# Interface edits in an antibody Fv modelled against a MoaD/ThiS family protein

An arginine in a loop was the most distinctive residue of the site on this MoaD/ThiS family protein from a Chloroflexota bacterium. The structures and binding effects described here were all predicted by computation, not measured.

Target sequence: MAGSRQRGPMSGNLTVFVPIGMRPLTGGLRTVSASGATISQVIDDLESRYPGFHMSLVEEGRLKSSLTIAVNSVEQPLGLLARVPKGAEIHIIQAMAGGKC

Starting Fv: VH: QVQLQQPGAELVRPGASVKLSCKASGYTFTDHFMNWFKQRPDQGLEWIGRIYPGNGVAHYNQKFKDKAILTVDRSSSTAYMQLSSLTSEDSAVYYCTRAIDVFSSTFALDYWGQGTSVTVSS VL: DVVMTQTPLSLPVSLGDQASISCRSSQTLLDTDGDNALHWYLQKPGQSPKLLIYKASNRDSGVPDRFSGSGSGTDFTLKISRVEAEDLGVYFCSQDAHDDITFGGGTKLEIK

This is the structural model for those sequences.
């Protein structure tokens, strides 16, 4: 991504907790390491190593409405724009699909 | 009916490589992880690794990361394991086995191939 | 690595006896999803393993109700209420609570 190459230092040593619905993408791992200063950058990093993450998380340039991102146990309403401090733990929280019809 | 078909035996020389096949039928190949195990006659089962057929991403037991390569061919619903630099320690029965649905929280292994007996001899 | 220890290594029985097999893990098998990721398999001579119990206590389809699993955390038990000839073989427990899969060493159920 040439246009966003330098937004500040990339945060490293991040831990991403993968929800059940996305674990096939990582070969079944519950947690994976990642890098990025924003959630958008973290998703790009995950996609480069685990094809399918971007499609699973992003719809029409936004975090899917069925998902919530928590950084160090704090939910991030800014979604893709949320900043990620160094060493953070990131939880991808997938809501149940509406319950019963 | 779910089936995982493996060839019965492979005889190989030390230092060579072998590519073991596991042909799946009777289910949607991309809905289940494929796992591989090694069993020697007087020993338990050792997990080698698993692969998601949907994107070809594998996770390996550290012990086998330099020994085994897992791949899939989605068009033929076939999983493969290549074993390299074979020694007598690699002589064993190798099983492919599918895990329950990929969205399960666990990897319970509900169907197993019949196993391929690999013999490494000079 | 998670170490799985099964006891006993050999369990001689008479047909109709109750049998009990223990599986202990070096780490908790309660995974981050709240499930005990512990499973039981039977391998009969000359055959591949067959799933009996998943998530500590759930019987797989077609498994008779004389098989029951119990336990949580680090200590698990498989019980067979009335052993039949078709139950003879080697029983394995396995774990996948920590991403990798580890099997116990096995318990051979055999006739006295």
């Amino acid at each position: 991504m040439a246009g966003s190459r330098q937004r500040g230092p990339m945060s490293g040593n991040l831990t991403v907790f993968v929800p059940i619905g996305m674990r096939p993408l990582t070969g079944g791992l519950r947690t994976v390491s990642a890098s990025g200063a924003t959630i958008s950058q973290v998703i790009d990093d995950l996609e480069s190593r685990y094809p399918g993450f971007h499609m699973s998380l992003v719809e029409e340039g936004r975090l899917k409405s069925s998902l919530t991102i928590a950084v160090n146990s704090v939910e991030q309403p800014l979604g893709l724009l949320a900043r990620v401090p160094k060493g953070a733990e990131i939880h991808i929280i997938q809501a149940m699909a509406g319950g019963k019809c | 009916q779910v089936q995982l078909q493996q060839p019965g035996a492979e005889l190989v020389r030390p230092g060579a490589s072998v590519k073991l096949s596991c042909k799946a039928s009777g289910y949607t190949f991309t809905d289940h992880f494929m796992n591989w195990f090694k069993q020697r006659p007087d020993q338990g089962l050792e997990w080698i690794g698993r692969i998601y057929p949907g994107n070809g991403v594998a996770h390996y037991n550290q012990k086998f990361k330099d020994k085994a390569i897992l791949t899939v061919d989605r068009s033929s619903s076939t999983a493969y394991m290549q074993l390299s630099s074979l020694t007598s320690e690699d002589s064993a029965v190798y099983y492919c086995t599918r895990a329950i649905d990929v969205f399960s929280s666990t990897f319970a292994l509900d169907y197993w191939g019949q196993g391929t007996s690999v013999t490494v001899s000079s | 690595d998670v170490v799985m220890t099964q006891t006993p290594l050999s369990l001689p029985v008479s047909l109709g006896d109750q049998a009990s097999i223990s599986c202990r893990s070096s780490q908790t098998l309660l995974d981050t999803d709240g499930d005990n990721a512990l499973h039981w398999y039977l391998q009969k001579p000359g055959q591949s393993p067959k799933l009996l119990i998943y998530k500590a206590s759930n019987r797989d389809s077609g498994v008779p109700d004389r098989f029951s699993g119990s336990g949580s955390g680090t200590d698990f038990t498989l019980k067979i209420s009335r052993v039949e000839a078709e139950d003879l073989g080697v029983y394995f427990c396995s774990q996948d609570a920590h991403d990798d899969i580890t099997f116990g060493g096995g318990t051979k159920l055999e006739i006295k």

HC and LC denote the binder's heavy and light chains, each numbered sequentially. Initially, that arginine, target Arg30, formed salt bridges with LC Asp31 and Asp99, while target Arg23 paired with LC Asp33. Heavy-chain residues covered target Pro24, in a helix, and the nearby Gly27–Gly28 loop. Each mutant was made from the template, the best design at that point.

## 1. HC Phe103 to Asp and LC Ala97 to Pro

These edits were expected to weaken the complex greatly, and the template was kept. In CDR-H3, Phe103 had packed against target Ile20, Gly21 and Pro24, whereas Asp only grazed Ile20. In CDR-L3, Pro97 gained packing and a backbone hydrogen bond with target Arg30, but the pose shifted. A small, charged side chain probably suited the nonpolar patch poorly, although either edit could have been responsible.

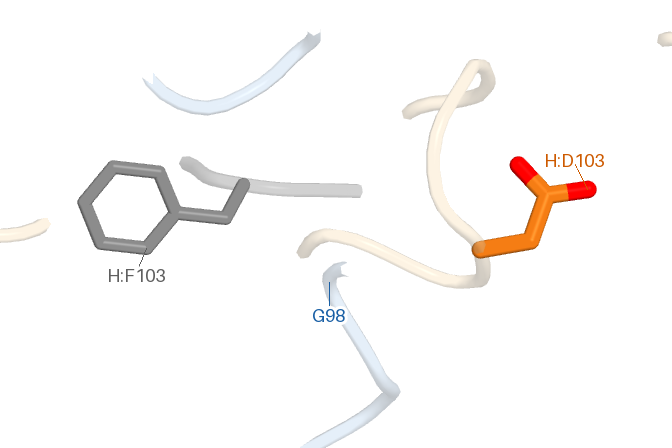
HC Phe103 to Asp near target Gly98, with the old binder superposed on the new pose (old side chain gray, new orange, target residues blue). The close-ups each come from a single predicted structure, whose polar contacts are dashed; some don't hold up in repeat predictions, and the text doesn't count them.

## 2. HC Phe103 to Trp and HC Thr106 to Val

The binder bearing these CDR-H3 edits was predicted to stick better than the template, and replaced it. Trp103 only brushed target Ile20 and Gly21, making less contact than Phe had, and neither Thr nor Val at 106 touched the target steadily. The contacts did not explain the gain.

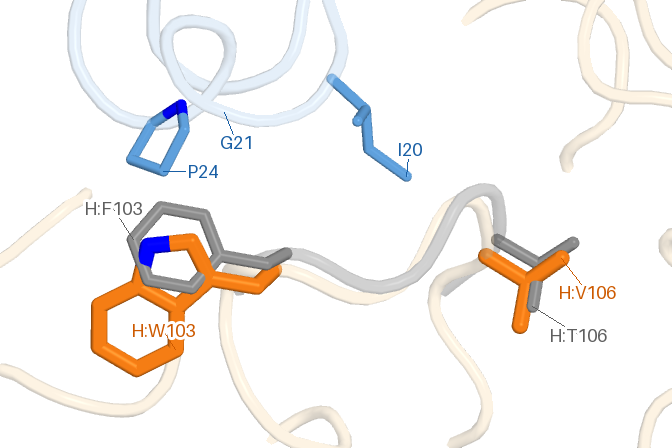
HC Phe103 to Trp and Thr106 to Val, with target Ile20, Gly21 and Pro24.

## 3. HC Tyr52 to Leu and LC Ala97 to Pro

Judged against the template, this pair conferred much poorer predicted binding and was discarded. Tyr52 in CDR-H2 had lain against target Pro24 and Leu25, but Leu reached only Pro24. HC Asn55 traded its hydrogen bonds to the target backbone at Leu25 and Pro51 for Pro24. Pro97, like Ala, hardly met target Arg30. The flat ring may have fitted the helix better, though Pro97 was shared with mutant 1 and also suspect.

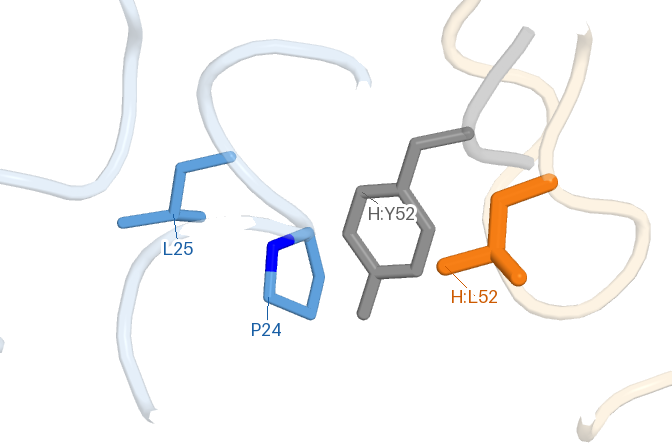
HC Tyr52 to Leu, with target Pro24 and Leu25.

## 4. HC Phe33 to Leu and HC Tyr52 to Arg

Together, these edits were expected to weaken the complex severely, and neither was kept. No reliable pose emerged. Phe33 in CDR-H1 had covered target Pro24, Gly27 and Gly28, so both edits took rings away from Pro24. Arg also brought positive charge to an already arginine-rich site, a plausible liability.

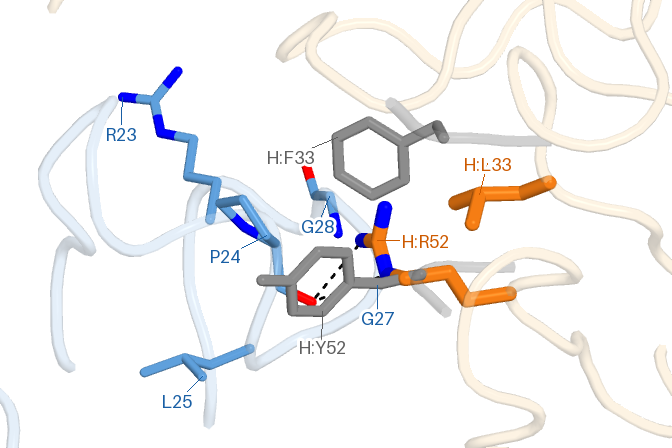
HC Tyr52 to Arg and Phe33 to Leu, with target Arg23, Pro24, Leu25, Gly27 and Gly28.

## 5. HC Val102 to Ile and LC Ala97 to Phe

The binder carrying these edits was predicted to stick far worse than the template and was set aside. Val102 had packed on target Pro24, and Ala97 had skimmed target Arg30. Both replacements added bulk, so crowding was possible, but no placement was dependable enough to show it.

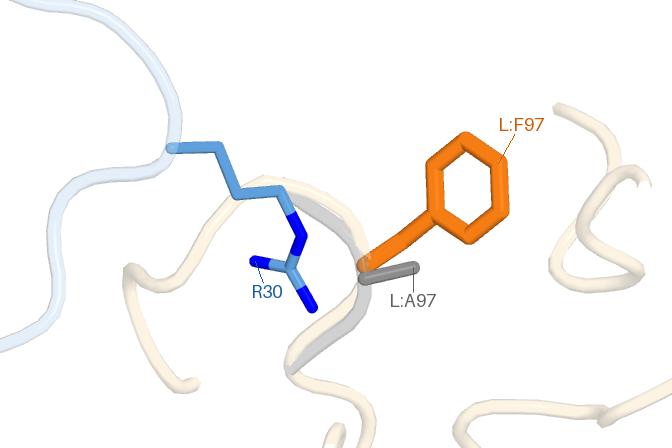
LC Ala97 to Phe near target Arg30, superposed on the template's pose.

## 6. HC Arg50 to Tyr and HC Ser104 to Tyr

Relative to the template, these edits sharply diminished computed binding and were dropped. Arg50 in CDR-H2 had rested on target Gly27 and hydrogen-bonded to its backbone, while Ser104 only grazed target Ile20. The mutant's pose was uncertain. Glycine leaves its backbone accessible, and Tyr may have lacked the geometry to engage it as Arg had.

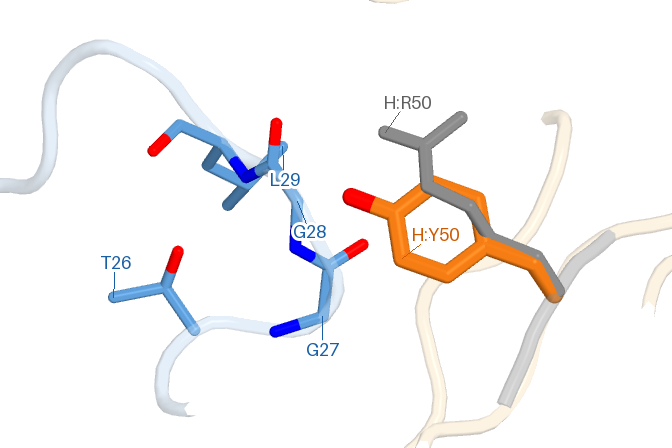
HC Arg50 to Tyr near target Thr26, Gly27, Gly28 and Leu29, superposed on the template's pose.

## 7. HC Ala58 to Thr and HC Phe107 to Tyr

These edits were expected to strengthen the complex, and both entered the template. Phe107 in CDR-H3 had packed on target Gly28. Tyr kept that contact, hydrogen-bonded to the Gly28 backbone and also packed against target Arg30. Elsewhere, HC Asn55 switched its backbone bonding from target Leu25 and Pro51 to Pro24. Position 58 made no steady contact either way, so the added hydroxyl at 107 was the likelier, though unproven, source of the gain.

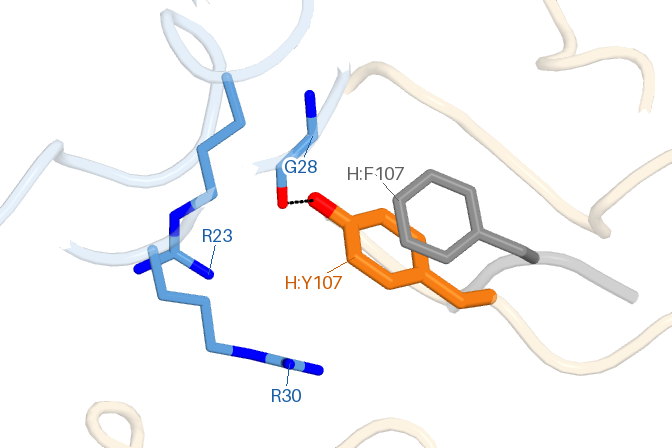
HC Phe107 to Tyr, with target Arg23, Gly28 and Arg30.

## 8. HC Trp103 to Gln and LC Ala97 to Trp

The binder with this pair was predicted to stick less well than the template, which stayed in place. Trp103 by then packed on target Pro24, whereas Gln merely brushed Ile20 and Gly21. Trp97 gained packing and a backbone hydrogen bond with target Arg30, but LC Asp31 lost its salt bridge to that residue. Either the missing ring at 103 or the disturbed charge pair could have explained the decline.

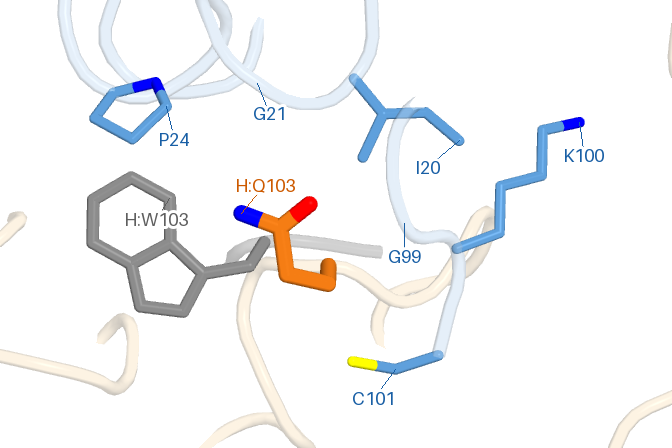
HC Trp103 to Gln, with target Ile20, Gly21, Pro24, Gly99, Lys100 and Cys101.

## 9. HC Phe33 to Trp and LC Asp33 to Met

Against the template, these edits conferred greatly reduced predicted binding and were rejected. The pose shifted: Trp33 reached target Ile20 and Arg23 but left Gly27, and HC Arg50 lost its hydrogen bond to Gly27. In CDR-L1, Met could not keep the salt bridge of Asp33 with target Arg23, and lay instead against target Ala70, Ser73, His91 and Ile93. The new packing apparently did not compensate for the lost polar anchors.

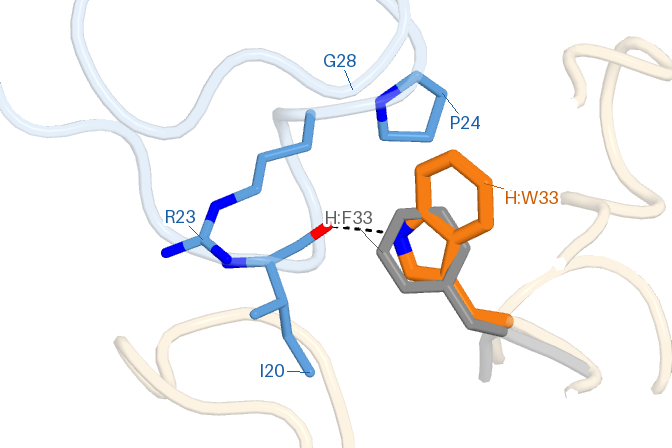
HC Phe33 to Trp, with target Ile20, Arg23, Pro24 and Gly28 and the old binder superposed on the new pose.

## 10. LC Asp31 to Tyr and LC Asp99 to Arg

This pair was expected to weaken the complex greatly and was not retained. Asp31 had formed a salt bridge with target Arg30, and Asp99 had packed on target Leu29. No trustworthy pose was found. Removing two acids and adding a base near Arg30 probably spoiled the charge complementarity.

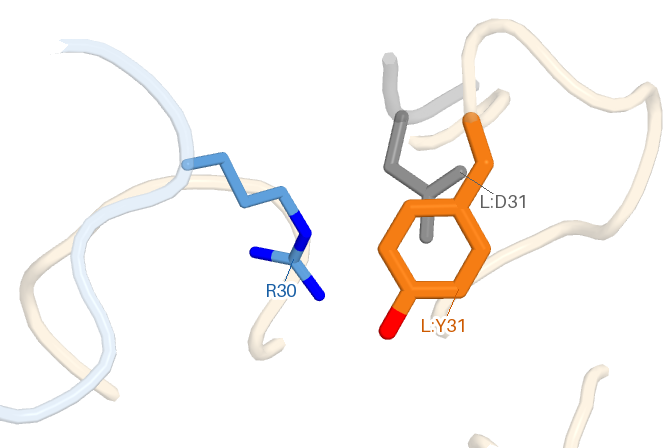
LC Asp31 to Tyr near target Arg30, superposed on the template's pose.

## 11. HC Ser105 to Glu and LC Thr32 to Tyr

The binder bearing these edits was predicted to stick far worse than the template and was abandoned. Glu105 kept the contact of Ser with target Ile20 and added a salt bridge to target Arg23. Tyr32 also hydrogen-bonded to Arg23, giving up the packing of Thr on target Phe17. However, HC Tyr107 lost its hydrogen bond to target Gly28, and LC Asp31 its packing on Arg30. The larger side chains may have gained their bonds at the expense of the existing fit.

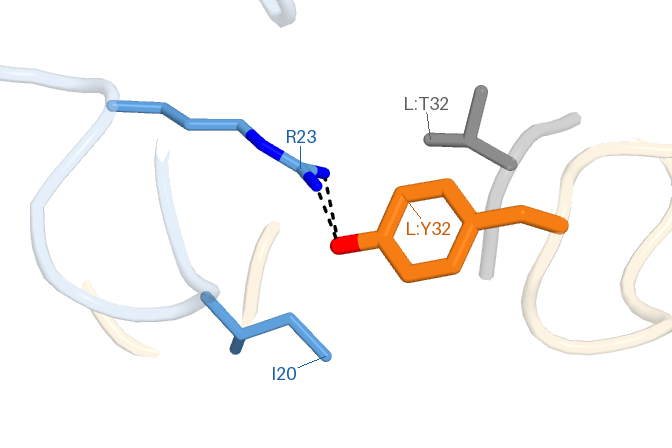
LC Thr32 to Tyr, with target Ile20 and Arg23 and the old binder superposed on the new pose.

## 12. HC Tyr107 to Arg and LC Thr32 to Ile

Compared with the template, these edits lowered computed binding, and neither was carried forward. Arg107 preserved the packing and backbone hydrogen bond at target Gly28, but placed positive charge close to target Arg23 and Arg30. Ile32 still touched target Phe17 and also packed on Arg30, as Tyr107 and LC Asp31 no longer did. Charge repulsion was the most plausible cause.

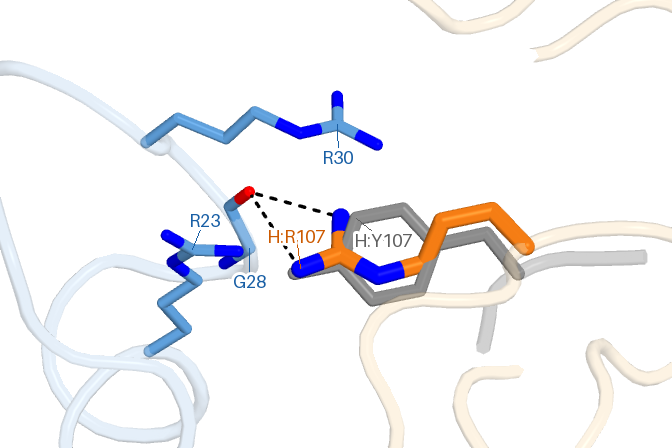
HC Tyr107 to Arg, with target Arg23, Gly28 and Arg30.

## 13. HC Tyr52 to Arg and HC Ser105 to Pro

These edits were expected to weaken the complex severely, leaving the template unchanged. Tyr52 had packed on target Pro24 and Ser105 on target Ile20. As in mutant 4, which also carried Arg52, the binder could not be placed reliably. This suggested a poor match for Arg there, although Pro might also have distorted CDR-H3.

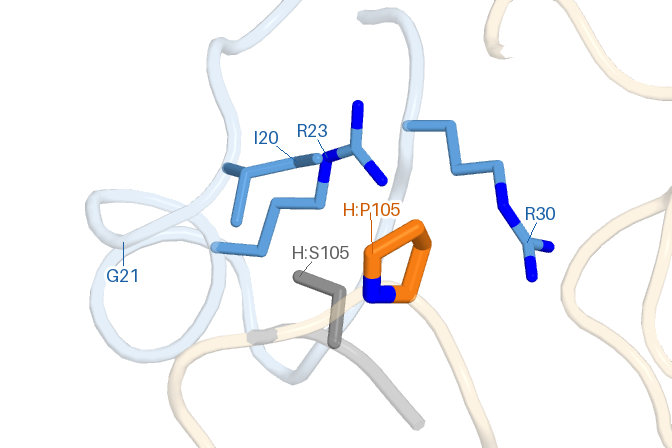
HC Ser105 to Pro near target Ile20, Gly21, Arg23 and Arg30, superposed on the template's pose.

## 14. HC Phe33 to Leu and HC Val102 to Asp

The binder carrying this pair was predicted to stick better than the template and succeeded it. Leu33 retained target Pro24 and Gly27 but not Gly28, and Asp102 left Pro24, only grazing Ile20. HC Tyr52 regained target Leu25, and HC Asn55 again bonded to the backbone of Leu25 and Pro51. Smaller bulk at 33 may have let CDR-H2 settle, or the added acid may have suited the basic site. Leu33 was tolerated here, which pointed further to Arg52 as the problem in mutant 4.

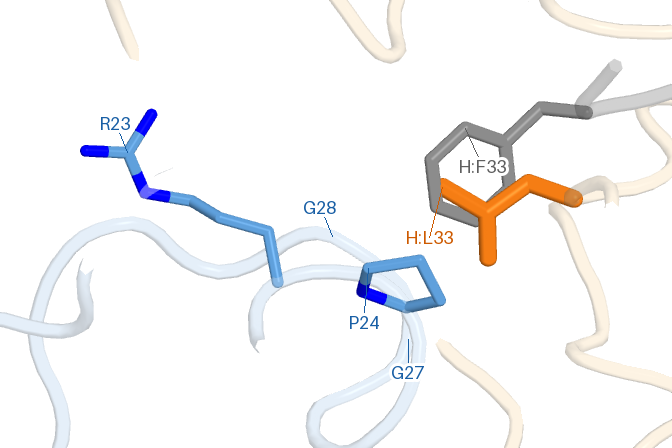
HC Phe33 to Leu, with target Arg23, Pro24, Gly27 and Gly28.

## 15. HC Arg50 to Lys and HC Ser104 to Ala

Judged against the template, these edits conferred far weaker predicted binding and were discarded, with no credible pose. Arg50 had packed on target Gly27 and Gly28 and hydrogen-bonded to the Gly27 backbone, whereas Ser104 scarcely touched target Ile20. Lys preserved the charge, so the flat guanidinium group itself seemed to matter. However, Ser104 had changed both here and in mutant 6, and a role in shaping its loop could not be excluded.

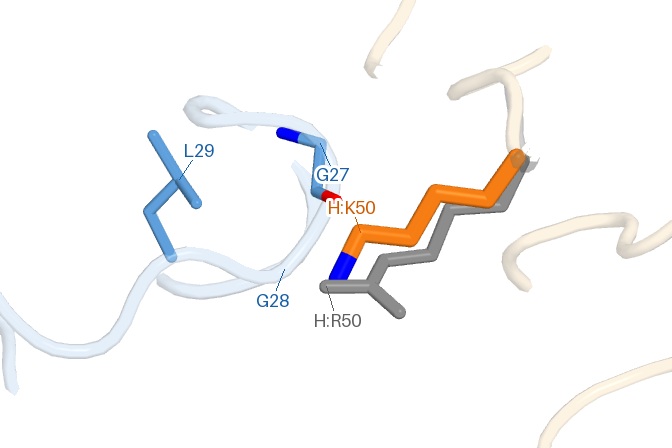
HC Arg50 to Lys near target Gly27, Gly28 and Leu29, superposed on the template's pose.

## The final design and what the target favored

Mutant 14 was the best overall, with a confidently modelled interface and much better predicted binding than the starting Fv. It carried HC Phe33 to Leu, Ala58 to Thr, Val102 to Asp, Phe103 to Trp, Thr106 to Val and Phe107 to Tyr, with the LC unchanged.

Final Fv: VH: QVQLQQPGAELVRPGASVKLSCKASGYTFTDHLMNWFKQRPDQGLEWIGRIYPGNGVTHYNQKFKDKAILTVDRSSSTAYMQLSSLTSEDSAVYYCTRAIDDWSSVYALDYWGQGTSVTVSS VL: DVVMTQTPLSLPVSLGDQASISCRSSQTLLDTDGDNALHWYLQKPGQSPKLLIYKASNRDSGVPDRFSGSGSGTDFTLKISRVEAEDLGVYFCSQDAHDDITFGGGTKLEIK

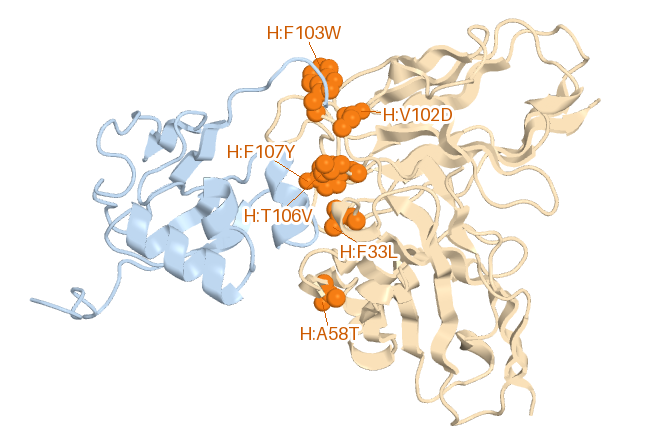
The final complex, with the target pale blue, the binder pale orange and side chains differing from the start as orange spheres.

Because edits came in pairs, single-position preferences remained inferences. The predictions favored acids facing the target's basic residues: LC Asp31 and Asp96 at Arg30, LC Asp33 at Arg23, and HC Asp101 at Lys100. They favored side chains able to hydrogen-bond to exposed target backbone: HC Arg50 at Gly27, HC Tyr107 at Gly28, and HC Asn55 at Leu25 and Pro51. Target Pro24 was best served by packing from HC Leu33, Tyr52 and Val106, with a large aromatic retained at HC 103.

The predictions disfavored added positive charge, loss of the LC acids, and replacement of HC Arg50 or Tyr52. Every mutant that enlarged LC Ala97, LC Thr32 or HC Ser105 also fared worse, even when the new side chain gained contacts.